Nonpolar side chains and charged groups ask different things of a partner: the first must be shielded from water, while the second must keep their water or be offered a countercharge. The site on the DUF7882 domain-containing protein from Plantibacter posed both problems at once, with leucines on a helix and nonpolar residues on a nearby strand, bordered by acidic side chains.

The target sequence was: MGFLRLGALRSQVDDQTLAQLEHVILTRMLDDQSFRLQLHRGRFHSSEPVTVSPEQPIVFAFDAEFEPPIDERMAAEMLEEIEITGGLHVVVA

The starting design, a 65-residue minibinder with two helices joined by a loop, was: MTAKRRRRRAMAERLKELLIEQYEEAGEEVKGASPPGALRRFARVVRRKEEEEEKEEEEEKKKKQ

Each candidate was made from the incumbent, the best design up to that point. All structures and binding effects described here were computed, and only experiment could confirm them.

The first candidate combined R8K, Y23L and K31F. On the binder's first helix, Y23 lay against target V59 and F60 and hydrogen-bonded to the F60 backbone, while R8 and the loop residue K31 only grazed target L30 and A61, respectively. The variant showed much poorer predicted binding. No reliable pose emerged. Leucine cannot make the tyrosine's hydrogen bond, which may have contributed.

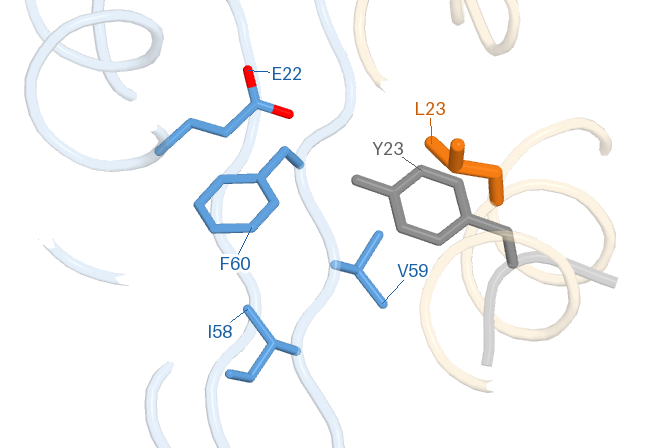
Y23L is shown beside target I58, V59 and F60, with the old side chain gray, the new one orange and target residues blue. Here and below, any dashes link polar atoms that lie close in one sampled model; some don't hold up in repeat predictions, and the text doesn't count them.

R41A, R44Q and V45T altered the second helix. R41 had rested against target F62 and formed salt bridges with E22 and E67; R44 had brushed target E67, and V45 had covered target L26. Introduced into this binder, the set was a severe setback for predicted binding. The complex could not be modelled with confidence, plausibly because positive charge had been withdrawn from an acidic patch and a hydroxyl placed against a leucine.

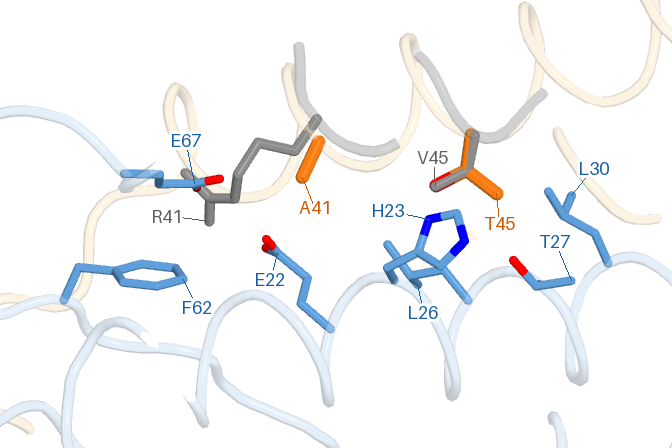
R41A and V45T are shown with target E22, L26, F62 and E67.

G32D changed a loop glycine that skimmed target F60, A61 and F62, and V46L changed a second-helix valine seated on target L30. Their effect on computed binding was detrimental. L46 still met L30, but D32 kept only a faint contact with F62. The loop may have needed glycine's small size or flexibility.

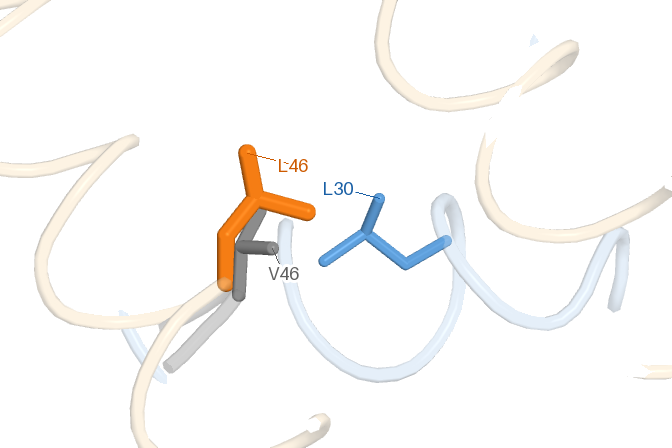
V46L is shown with target L30.

R41Y, V45I and V46A replaced the arginine paired with target E22 and E67 and the valines on target L26 and L30. This variant showed far weaker modelled binding. It had no dependable placement; lost charge pairing and a changed fit over the leucines were both possible causes.

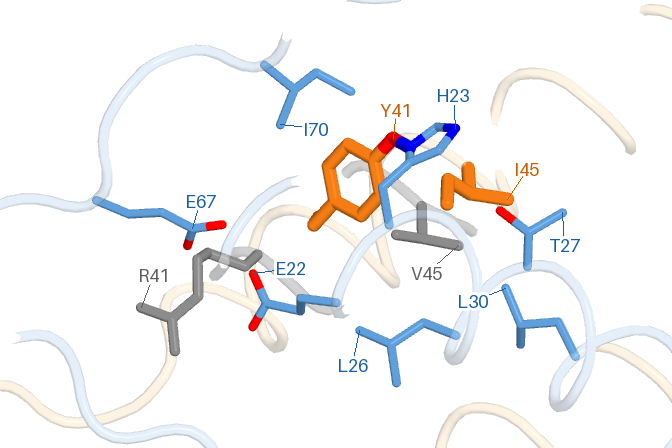
R41Y and V45I are shown with target E22, H23, L26 and E67.

L15D, L18R and K31Q came next. On the first helix, L15 had packed against target M29 and L30 and L18 had lightly touched target P54, while K31 had grazed target A61. Together, the substitutions were a major setback for expected binding. No trustworthy pose was found. Burying aspartate against nonpolar side chains is costly, which made L15D a reasonable suspect.

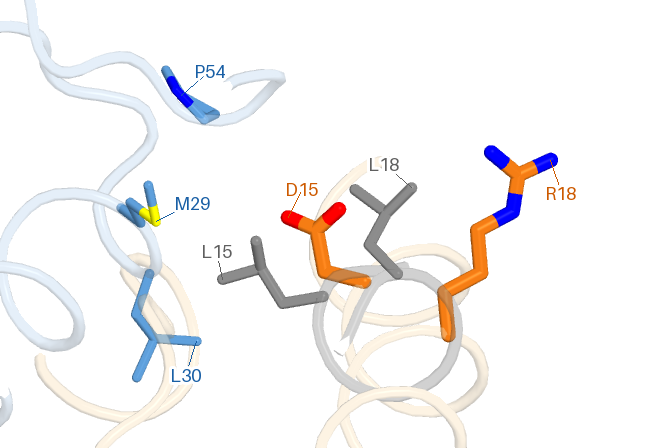
L15D and L18R are shown near target M29, L30 and P54, with the variant laid onto the incumbent's pose.

Q22R, R41Y and F42Y involved both helices: Q22 had leaned on target P57, R41 on target E22, F62 and E67, and F42 on target L26. The predicted effect on binding was strongly detrimental. The new contacts remained uncertain, but the loss of R41's charge and a new hydroxyl near L26 could each have mattered.

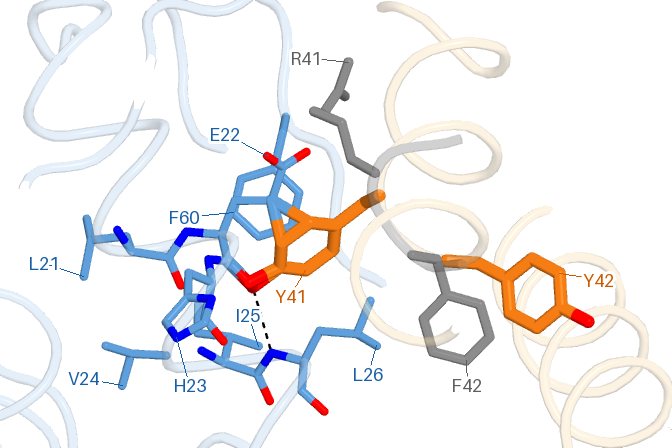
R41Y and F42Y are shown with target E22, L26 and F60.

A26D changed a first-helix alanine lying on target V59, and R41W changed the partner of target E22 and E67. The variant showed much poorer computed binding. It lacked a credible pose. Aspartate probably suited the valine surface badly, and tryptophan offered bulk but no countercharge for the glutamates.

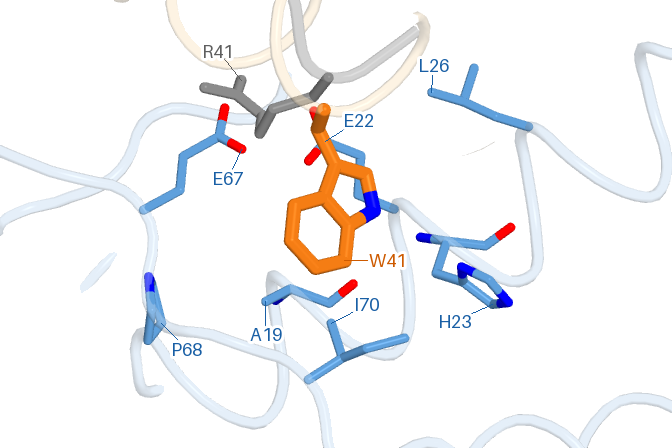
R41W is shown with target E22, H23, E67 and I70.

Q22R and V45S, at the contacts with target P57 and L26, were joined by R48Q on the second helix, where arginine had lain along target H23 and paired with E72. Introduced together, they were a large setback for predicted binding. R22 and S45 still met P57 and L26, but Q48 scarcely reached H23 and the salt bridge was gone. That loss, or polar serine against leucine, may have been responsible.

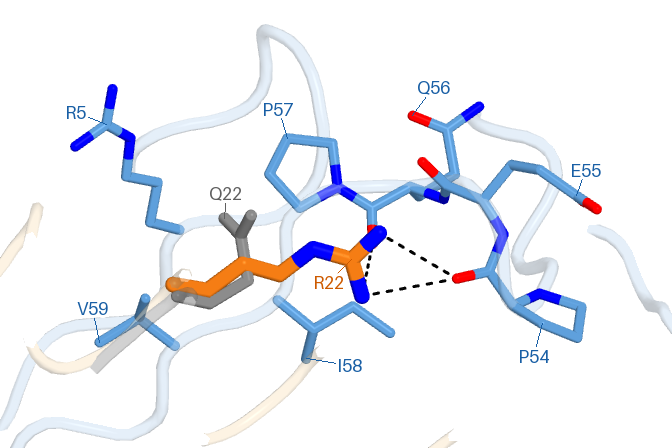
Q22R is shown with target P57, I58 and V59.

E25D and R41K both preserved charge. E25, on the first helix, had only just reached target R5, whereas R41 had bridged target E22 and E67. The effect on modelled binding was sharply detrimental. D25 made no lasting contact. K41 still lay against E22, F62 and E67 but formed a salt bridge only with E22, and binder R40 also lost its bridge to E67. Charge alone seemed insufficient: arginine's broad guanidinium group may have spanned the acids as lysine could not, although E25D could have shared the blame.

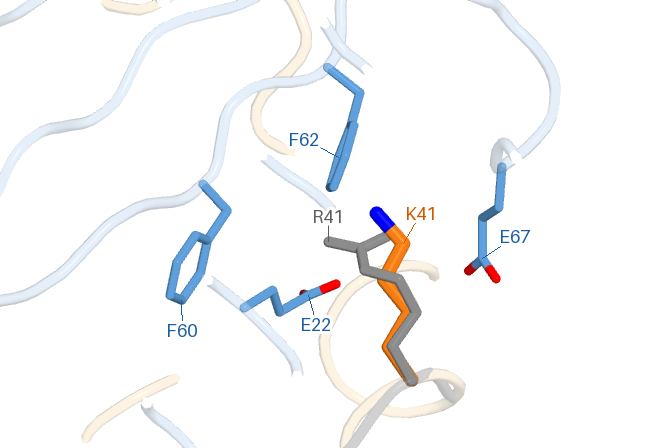
R41K is shown with target E22, F60, F62 and E67.

M11V changed a first-helix methionine nestled among target L30, D32 and P54, while R41T and V45S changed the contacts with the target's glutamate pair and L26. The variant showed far poorer predicted binding. Its position was unresolved; all three side chains were smaller and perhaps fell short of their partners.

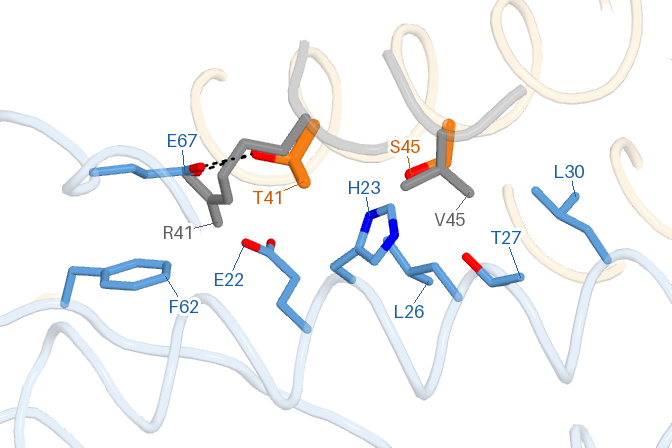
R41T and V45S are shown with target E22, L26, F62 and E67.

R41Y, again opposite target E22 and E67, was paired with K49R, at a second-helix lysine that touched target L30 and formed a salt bridge with D31. In this binder, the pair was a severe setback for computed binding. No reliable complex resulted. Since K49R retained its charge, losing R41 was the likelier cause.

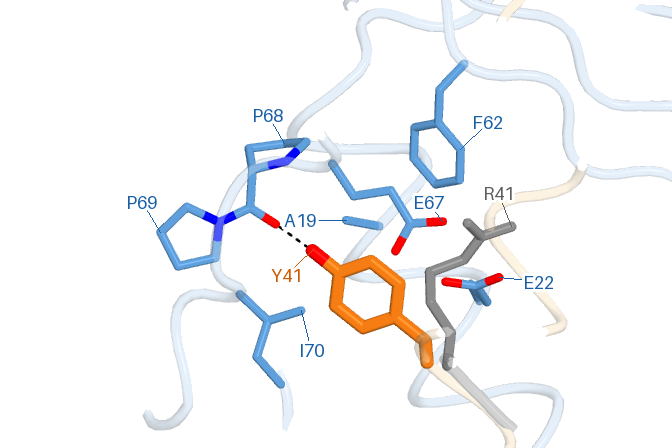
R41Y is shown with target E22, F62 and E67.

Y23I, G32K and R40H replaced the tyrosine bonded to target F60, the glycine skimming the same strand, and a second-helix arginine paired with target E67. Their expected effect on binding was highly detrimental. The pose was uncertain, though isoleucine could not supply the hydrogen bond and the mostly neutral histidine would probably pair poorly with glutamate.

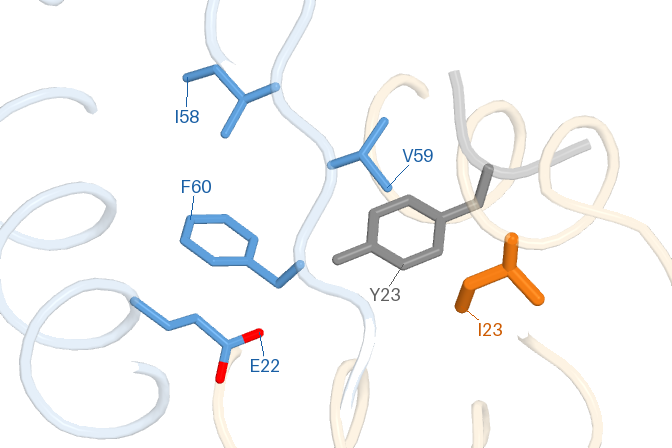
Y23I is shown with target I58, V59 and F60.

M11L altered the contact with target L30, D32 and P54, while R48I and K49F replaced the partners of target E72 and D31. The variant showed much weaker modelled binding. It could not be placed with confidence, possibly because nonpolar side chains now faced those acids.

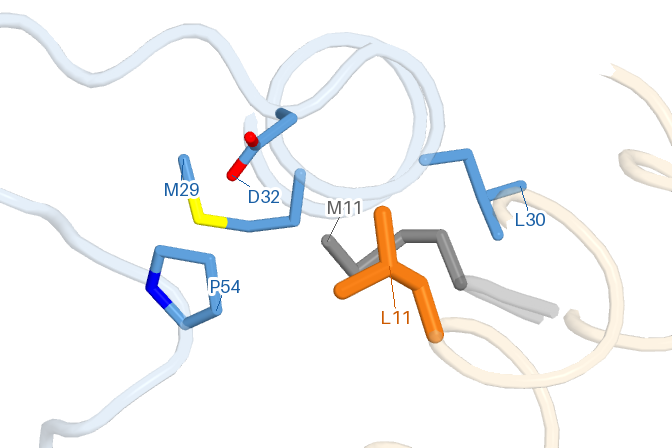
M11L is shown with target M29, L30, D32 and P54.

M11F, L19Y and A33L enlarged three side chains. M11 had sat among target L30, D32 and P54; L19, on the first helix, had grazed target I58, and the loop's A33 had grazed target V59 and A61. Introduced together, these were a setback for predicted binding. The binder shifted, bringing Y19 onto target I58 and F60, L33 onto target A61, F62 and D63, and Y23 from target V59 to A61. Binder E29 gained contact with target F3 and a salt bridge to target R10. However, F11 retained only L30, and binder L15 left target M29 and L30. The gains apparently did not repay the lost packing.

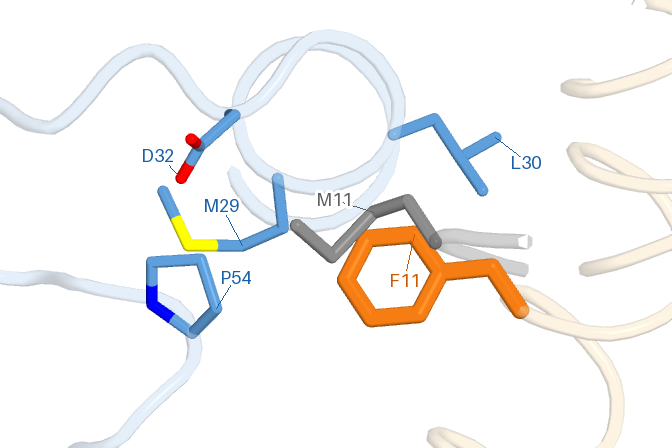
M11F is shown with target M29, L30, D32 and P54.

R8L and L18Q were made with the starting design still the incumbent. Both old residues had been marginal first-helix contacts, R8 with target L30 and L18 with target P54. The effect on computed binding was favorable. L8 packed against L30, and Q18 hydrogen-bonded to the P54 backbone. Either the added nonpolar cover or the new polar bond could have explained the gain. This candidate became the incumbent.

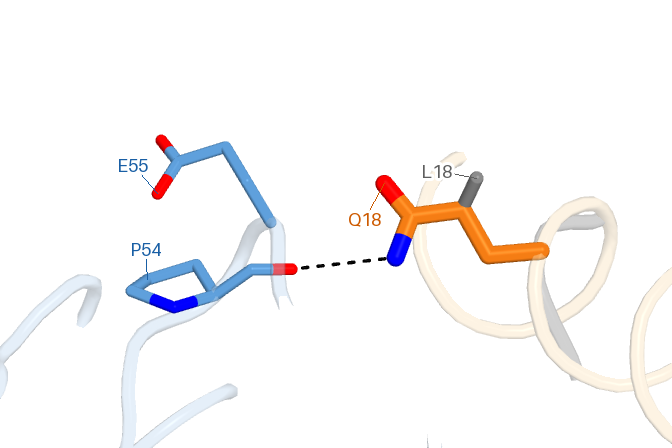
L18Q is shown with target P54 and E55.

P36E, K49R and E51K were then made on its second helix. K49 now had only its salt bridge with target D31, and P36 and E51 had no persistent target contact. The variant showed better predicted binding. R49 kept the bridge and also packed against target L30 and D31, while E36 and K51 stayed off the interface. Arginine's larger end group offered a plausible explanation, but the other substitutions might have acted through the helix itself. All three were carried forward.

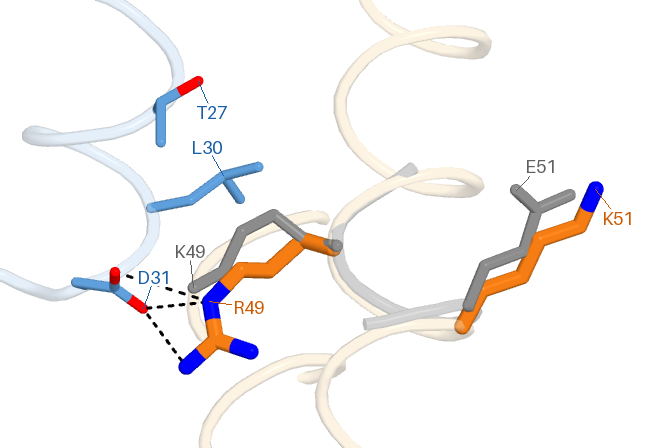
K49R and E51K are shown with target T27, L30 and D31.

E13R, on the first helix, and S34Q, in the loop, replaced residues with no sustained hold on the target. Introduced into the new incumbent, they were a roughly neutral change for predicted binding. Neither new side chain engaged the target, which probably explained the indifference, and neither was kept.

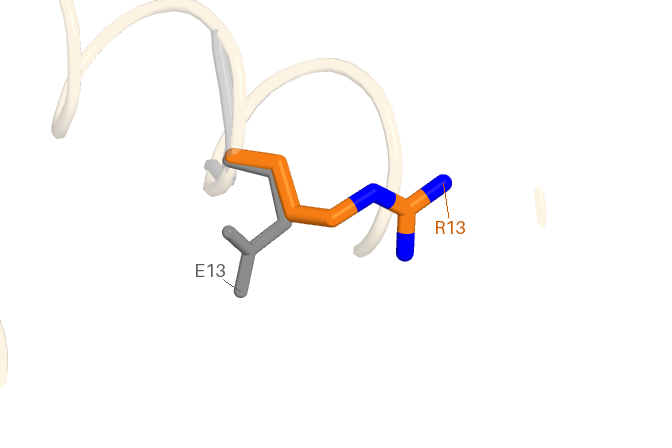
E13R is shown with no target residue near enough to be drawn.

E25G and R44S replaced residues that, in this incumbent, formed salt bridges with target R5 and E67, respectively. Their effect on modelled binding was detrimental. Neither G25 nor S44 held a target contact. The lost ion pairs were the likely reason, although glycine may also have loosened the first helix.

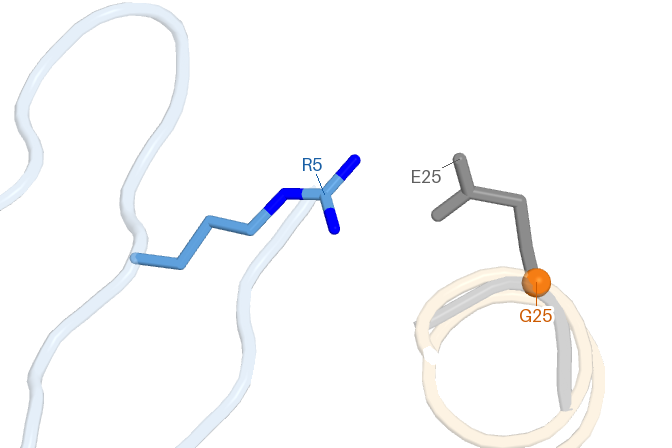
E25G is shown with target R5.

Y23Q and E25D changed the tyrosine on target V59 and F60 and the glutamate paired with target R5. The variant showed poorer computed binding. Q23 touched V59 and hydrogen-bonded to the backbone of target I58 and F60; binder Q22 also bonded to the I58 backbone, and binder L19 reached target L26. Yet the ring's packing on F60 was gone, and D25 no longer held R5. The added bonds seemingly did not offset those losses.

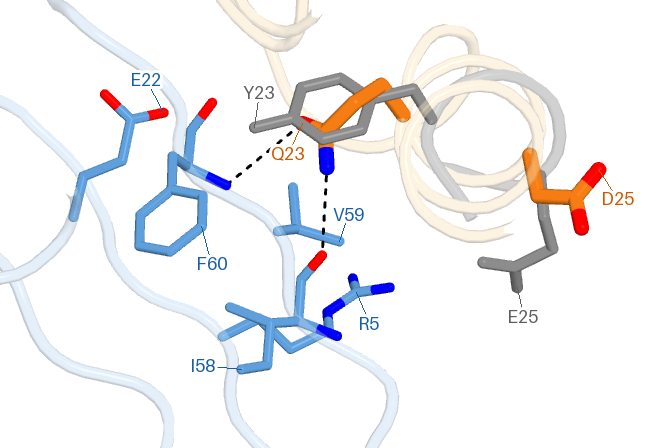
Y23Q and E25D are shown with target R5, I58, V59 and F60.

The best design overall carried R8L, L18Q, P36E, K49R and E51K. It was predicted to bind better than the starting design, and its interface was modelled with confidence.

Its sequence was: MTAKRRRLRAMAERLKEQLIEQYEEAGEEVKGASPEGALRRFARVVRRREKEEEKEEEEEKKKKQ

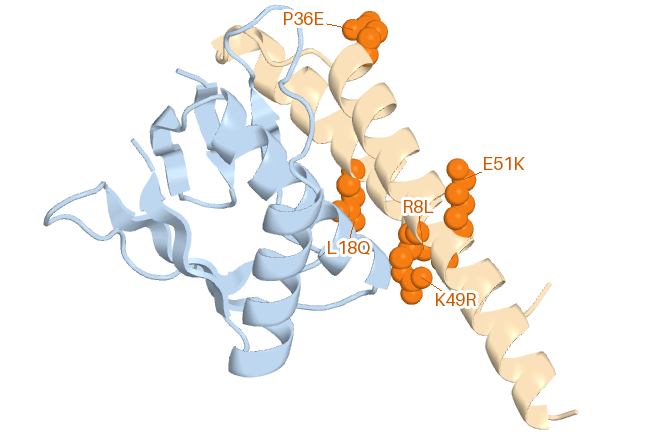
The whole final complex is shown with the target pale blue, the binder pale orange and the side chains that differ from the start as orange spheres.

The predictions favored a nonpolar center with matched charges around it. Binder L8, M11, L15, F42, V45 and V46 covered the target helix at L26, M29 and L30, while binder Q22, A26 and V30 met target P57, V59 and F3. The target backbone was served by glutamine at binder position 18 and tyrosine at 23, the latter combining a hydrogen bond with aromatic packing. Arginines suited the target's acids: binder R41 spanned E22 and E67, supported at E67 by R40 and R44, while binder R48 met target E72 and binder R49 met target D31. Binder E25 and E29 answered target R5.

Because substitutions always came in groups, the preference at each position remained an inference. The predictions consistently disfavored candidates that replaced R41, even with lysine, or replaced M11 or Y23. They also went against those that shortened E25, removed the arginines facing the target's acids, or set polar groups against its leucines.